# Designing a minibinder against a haloarchaeal response regulator

The target is a response regulator from unclassified Halobacteriales, possibly one domain of the full protein.

Target sequence: MASTDQTRVLLADDQAEIRLMLEAKFRQEGYEITAVEDGRECLDVLTDENTELPDLVILDVMMPRVDGFRALREIRETHELSIPVVMLTSRDQEEDTVRALDAGVTEYVTKPFSPRELIARLDRHL

Starting minibinder, 65 residues: MEEEDSRREIIEKFFAELFEAYLKGEIPEEYVERLFNLLLRKGYNSEKFRRVYALFRERLREKRR

This is the structural model for those sequences.
Amino acid sequence: MASTDQTRVLLADDQAEIRLMLEAKFRQEGYEITAVEDGRECLDVLTDENTELPDLVILDVMMPRVDGFRALREIRETHELSIPVVMLTSRDQEEDTVRALDAGVTEYVTKPFSPRELIARLDRHL
Amino acid sequence: MEEEDSRREIIEKFFAELFEAYLKGEIPEEYVERLFNLLLRKGYNSEKFRRVYALFRERLREKRR
């Protein structure tokens, strides 16, 4: 297996079954994936000088301690990273969409989605 | 809530693909076992899940003979 050109994805989602399923699916598709439980861990990975930056970040909206909106804002404003960020939400409410756009989201994806649909959406930003 | 319904639908879509991949040897047994254990702990008990879980358990018994 060639490892030098793998696309790197960082996933933050507080539901263990979602993390496990996405980890399995993305690895099957040839991605290198790191999965964390919340926005704080996501930010810790992004700011760790000893790790390579991911090519794309997937953020669930609802997470404990540091939610998806807070994490996105820190990524864009505090750390000034332009890495594509895709947010996952269970609701398509105008207020949430506007909030994500104001914070600099790359794409806002409404649940539910199929594995194929998610991969296709991510590909557009890589 | 809408969040719970969305999560369950995602599980159903991914689970079918992941189990087929496991049967083909493309996904390690460890991932499937961890997933089943998580779903059981969360009370997931659809008819499809019960059938697939039974098949998985039977496959484990055959391997350990």

Every structure and every binding effect described here was computed, not measured.

## 1. I10Q + K13I

What the I10Q + K13I mutant did to predicted binding, relative to the starting design, was improve it. Both residues sit on the binder's helix 1. I10 had leaned on the target's K111, P112 and F113; Q10 kept P112 and F113 and added an H-bond to the backbone of F113. K13 had touched only S114, while I13 reached P112 as well. Binder R7 lost its H-bond to Q15 and its salt bridge with target E17. A likely reason for the gain is that glutamine can H-bond to exposed backbone and isoleucine cannot, though the two changes were not separated. Both were carried forward into the new parent.

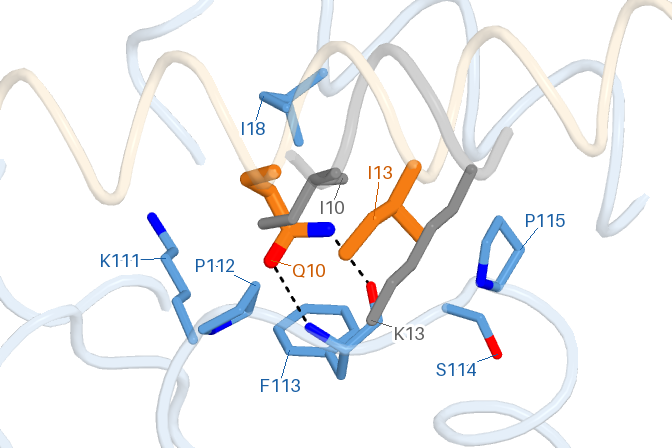
I10Q and K13I beside target K111, P112, F113 and S114, with the old side chains in gray, the new ones in orange and the target in blue. Only one of the repeated predictions is pictured each time, with dashes for its possible hydrogen bonds; the description keeps to bonds found in a majority of the models.

## 2. I11L + Y31R

With I11L + Y31R introduced, the computed verdict for binding was impairment. On helix 1, L11 kept I11's contact with target E17 and added I18. On helix 2, Y31 had rested against L20 and A24 and H-bonded to R27. R31 kept only A24 and brought its positive charge close to R27's. That repulsion may explain the loss, but I11L came along with it. The parent stayed as it was.

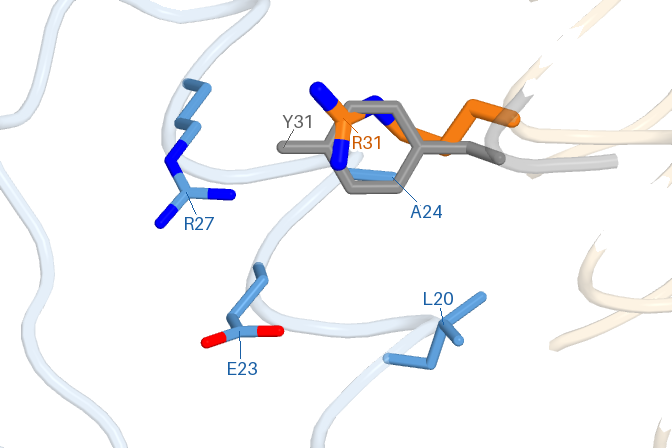
Y31R beside target L20, A24 and R27.

## 3. E17I + L35T + L39I

The E17I + L35T + L39I mutant was predicted to bind far less strongly. In the parent, binder E17 on helix 1 made a salt bridge with target K25, H-bonded to the backbone of R116 and lay against P115. On helix 2, L35 covered L20 and M21, and L39 touched target E17. The model could not place the mutant reliably, so its new contacts are unknown. Isoleucine cannot pair with K25's charge, which may have contributed, but three changes were made at once. The parent was kept.

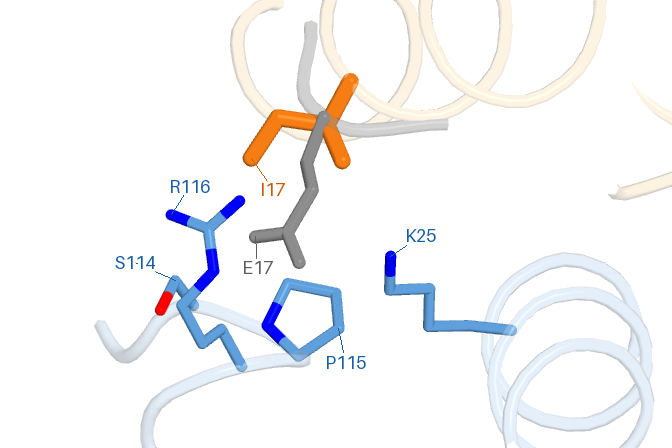
E17I laid onto the parent's pose, near target K25, P115 and R116.

## 4. E3L + I11V

For the E3L + I11V mutant, binding was expected to be on par with the parent's. E3, near the start of helix 1, had only grazed target S90, and L3 found no lasting contact. V11 kept I11's contact with target E17 and also met I18 and M21. Nearby, binder R7 gained a salt bridge with D14 and an H-bond to Q15. Valine is greasy like isoleucine, only smaller, which may be why so little shifted. Neither change was adopted.

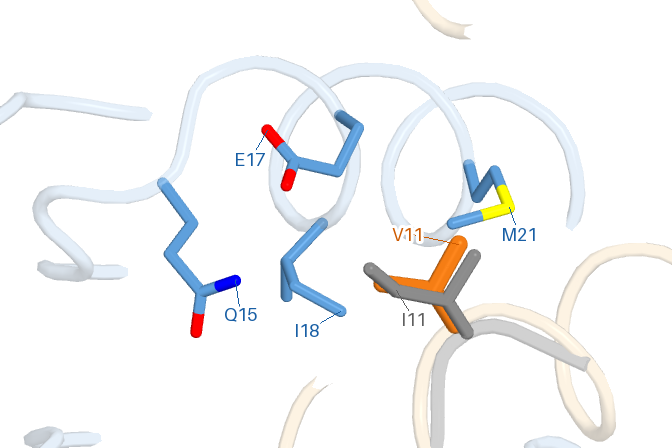
I11V beside target E17, I18 and M21.

## 5. F14R + L18P + I27S

What the F14R + L18P + I27S mutant did to modelled binding, relative to the parent, was reduce it severely. F14, in the middle of helix 1, had filled a pocket formed by I18, M21, L22, F113, S114 and P115. L18, one turn on, sat against M21, and I27, in the loop after the helix, against A24 and Q28. No reliable placement came out for the mutant. A charged arginine suits a greasy pocket poorly and proline tends to break helices, so either could have done harm; the trial cannot say which. The parent remained.

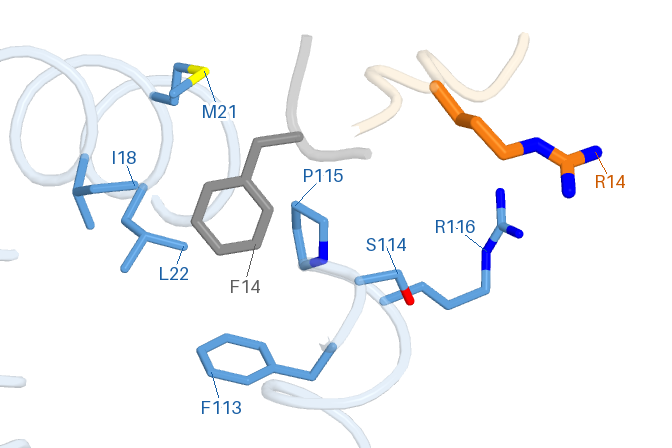
F14R laid onto the parent's pose, near target I18, M21, L22 and F113.

## 6. Q10T + F14M + A21P

With Q10T + F14M + A21P introduced, the predicted verdict for binding was impairment. All three residues lie on helix 1. T10 still touched P112 and F113 but lost the H-bond to F113's backbone. M14 held most of the pocket, giving up S114. P21 met Q28, where A21 had only brushed K25. Binder E17 lost its salt bridge with K25 and gained an H-bond to S114. Proline's dislike of helices is one plausible cause, unproven in this company. The parent did not change.

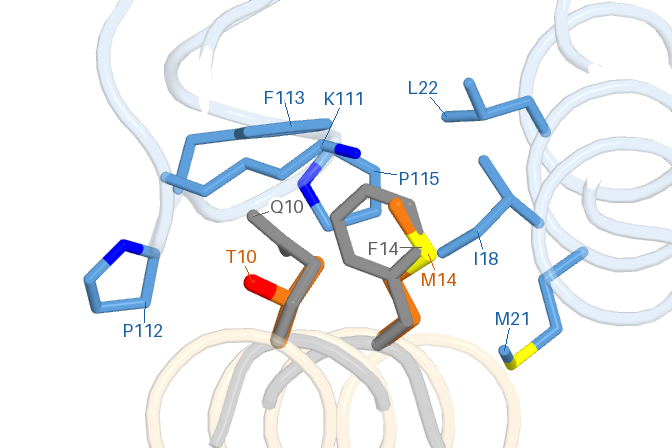
Q10T and F14M beside target M21, L22, P112 and F113.

## 7. F14D + A21Q

The F14D + A21Q mutant was predicted to bind far less strongly. F14 was the parent's broadest contact, spanning I18, M21, L22, F113, S114 and P115, while A21 lightly touched K25 further along helix 1. The model gave no trustworthy pose for the mutant. An acid among mostly greasy neighbors probably pays a high price, although A21Q was present too. The parent carried on unchanged.

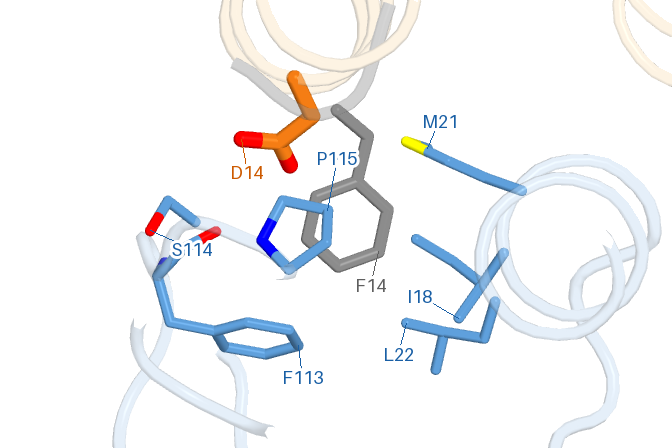
F14D near target I18, M21, L22, F113 and P115.

## 8. F14M

For the F14M mutant, binding was expected to be stronger than the parent's. This change stood alone, so the effect belongs to it. M14 kept I18, M21, L22 and P115 while letting go of F113 and S114. Fewer contacts do not explain a gain; methionine's flexibility may let it fit the pocket better. The result also suggests that F14M was not what hurt the sixth mutant, leaving Q10T, A21P or both. F14M was carried forward into the new parent.

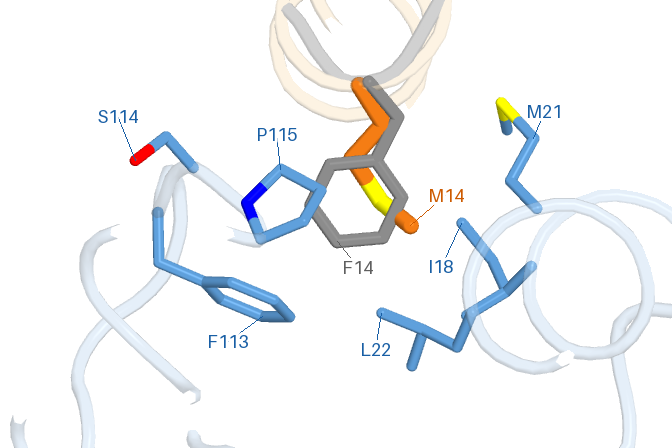
F14M beside target I18, M21, L22 and P115.

## 9. I11V

What the I11V mutant did to predicted binding, relative to the parent, was essentially nothing. On helix 1, I11 had rested against target E17 and M21, and V11 did the same. Losing one carbon from a greasy side chain seems to cost little here, in line with the fourth trial. The change was not adopted.

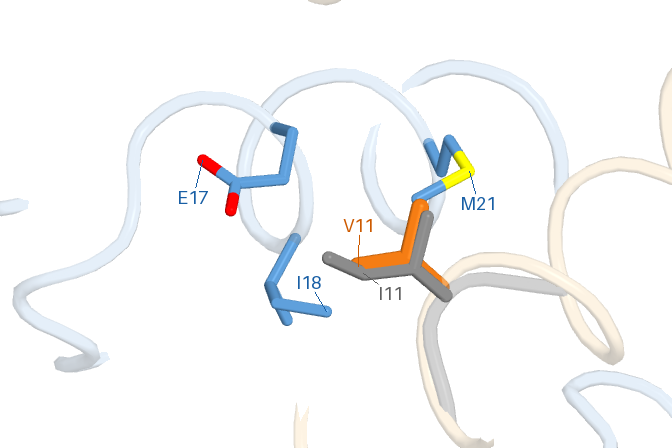
I11V beside target E17 and M21.

## 10. I11V + Y31D

With I11V + Y31D introduced, the computed verdict for binding was no change. V11 again matched I11's contacts. On helix 2, D31 gave up Y31's contacts with L20 and A24 and its H-bond to R27, but formed a salt bridge with R27. Opposite charges plausibly made up for the lost aromatic surface. Binder R34 now sat near R27, like charge beside like. The parent stayed in place.

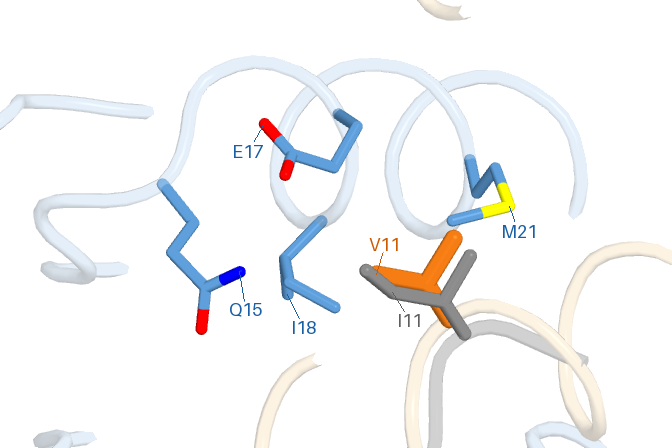
I11V beside target E17, I18 and M21.

## 11. M14Y + E17L

The M14Y + E17L mutant was predicted to bind far less strongly. In the parent, M14 occupied the pocket of I18, M21, L22 and P115, and binder E17 held K25 by a salt bridge and R116 by an H-bond to its backbone. No dependable pose emerged for the mutant. Leucine, like the isoleucine of the third trial, cannot pair with K25, a possible cause that M14Y leaves uncertain. The parent was retained.

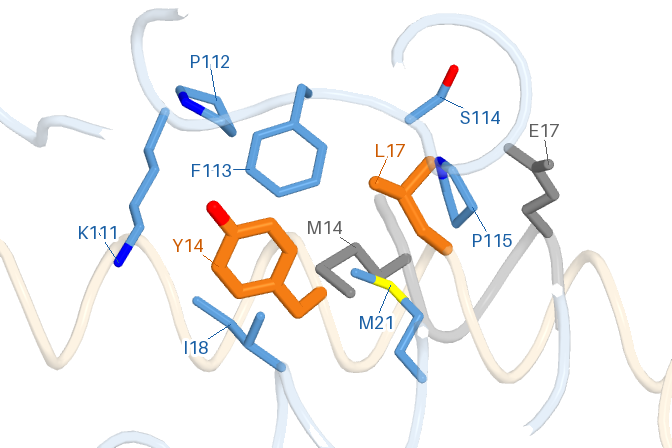
M14Y and E17L near target I18, M21, P115 and S114.

## 12. I13R + E26R + K42R

For the I13R + E26R + K42R mutant, binding was expected to be weaker than the parent's. On helix 1, R13 swapped I13's contacts with P112 and S114 for a salt bridge with E117. In the loop, R26 stayed against Q28 but lost E26's H-bond to it. On helix 2, R42 kept K42's salt bridge with target E17. The new charge pair at 13 may not repay the lost greasy contact, but the changes were not separated. None was kept.

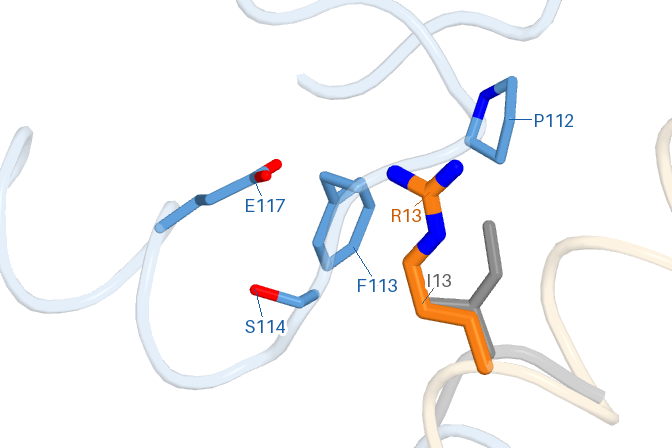
I13R beside target P112, S114 and E117.

## 13. E2R + R7L

What the E2R + R7L mutant did to modelled binding, relative to the parent, was essentially nothing. Position 2, at the start of helix 1, had no lasting target contact before or after. R7 rested against Q15, and L7 did too. With no charge pair at R7 in this parent, there was probably little to lose. The parent stood.

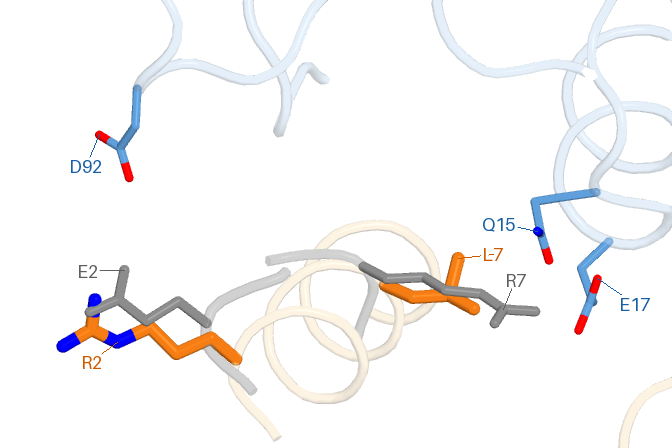
E2R and R7L near target Q15 and E17.

## 14. I11V + A21L + Y31D

With I11V + A21L + Y31D introduced, the predicted verdict for binding was improvement. V11 touched M21 but no longer target E17. D31 again traded Y31's contacts for a salt bridge with R27. L21, late on helix 1, reached Q28, where A21 had found nothing steady. The tenth mutant carried the other two changes on this same parent without effect, so A21L appears to make the difference, perhaps through its larger greasy surface. All three were carried forward into the new parent.

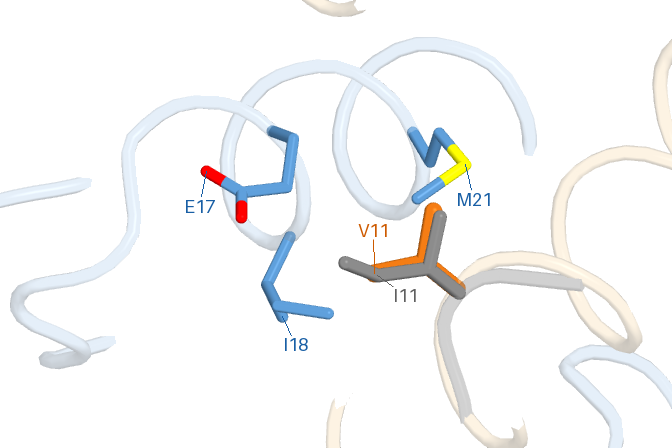
I11V beside target E17, I18 and M21.

## 15. F15L + L35I + Y44H

The F15L + L35I + Y44H mutant was predicted to bind more strongly. Yet its direct contacts hardly moved: L15 on helix 1 brushed M21 as F15 had, I35 on helix 2 covered L20 and M21 as L35 had, and H44 in the following loop kept the H-bond to target E17. K42 even lost its salt bridge with that residue. The contacts don't explain the gain, and no single change can claim it. All three were carried forward into the new parent.

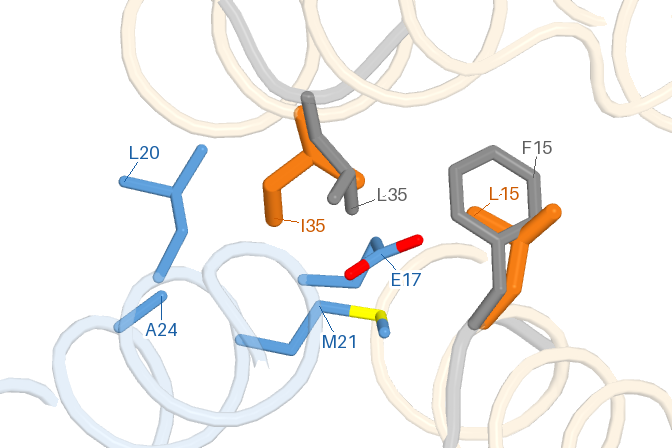
F15L and L35I beside target L20 and M21.

## 16. L15I + L21M + I27S

For the L15I + L21M + I27S mutant, binding was expected to be far weaker than the parent's. I15 still brushed M21, and M21 of the binder gained firmer contact with A24, K25 and Q28. In the loop, S27 merely skimmed A24, where I27 had rested against Q28. D31 lost its salt bridge with R27, while K42 regained its own with target E17. Such mixed contacts don't account for so large a drop. The parent was unchanged.

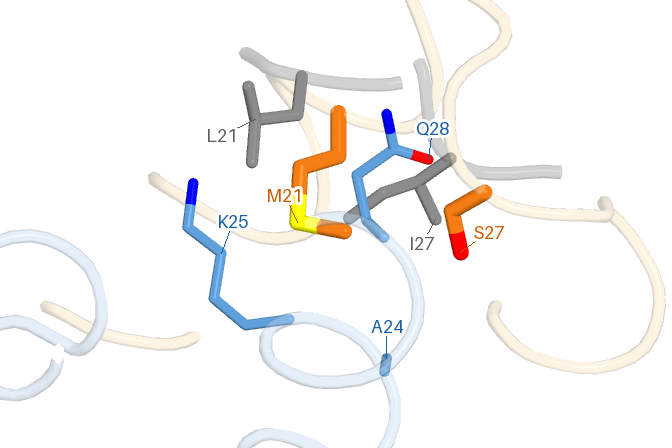
L21M and I27S beside target A24, K25 and Q28.

## 17. E9R + E26K + E58A

What the E9R + E26K + E58A mutant did to predicted binding, relative to the parent, was essentially nothing. On helix 1, R9 lay against P112 as E9 had. In the loop, K26 exchanged E26's H-bond to Q28 for simple contact with it. Position 58, on helix 3, had no steady target contact either way. The surviving contacts fit the flat result, and the parent was left alone.

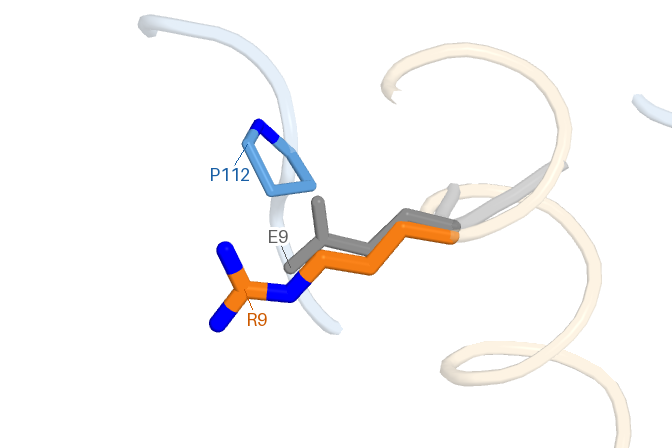
E9R beside target P112.

## What this target wants from a binder

The fifteenth mutant finished as the overall best, with predicted binding far stronger than the starting design's.

Final design: MEEEDSRREQVEIMLAELFELYLKGEIPEEDVERIFNLLLRKGHNSEKFRRVYALFRERLREKRR

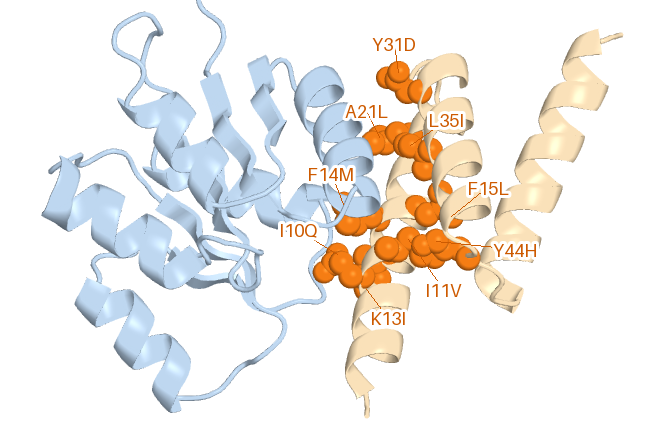
The whole final complex, with the target in pale blue, the binder in pale orange and the side chains that differ from the start as orange spheres.

The predictions favor a helix 1 that is greasy where it meets the target's pocket and polar at chosen points. Position 14 carries the center: methionine beat phenylalanine in a clean comparison, while arginine, aspartate and tyrosine all appeared in badly weakened mutants. Position 17 favors glutamate, which can pair with K25 and H-bond to R116's backbone; both greasy replacements came in mutants that fell far, though never alone.

Glutamine at 10 and isoleucine at 13 look like good partners for the P112 to S114 stretch, but they were only gained together. Position 11 accepts isoleucine or valine. At 21, leucine is favored, and proline is best avoided there and at 18, with the caution that it was never tested alone.

On helix 2, position 31 should not put a positive charge against R27; aspartate fits there, without clear benefit by itself. Position 35 wants a greasy side chain, leucine or isoleucine, for L20 and M21. In the loop, isoleucine at 27 is the safer choice, since serine featured in two steep losses. Positions 2, 7 and 9 appear more forgiving, and are reasonable places to vary for other purposes.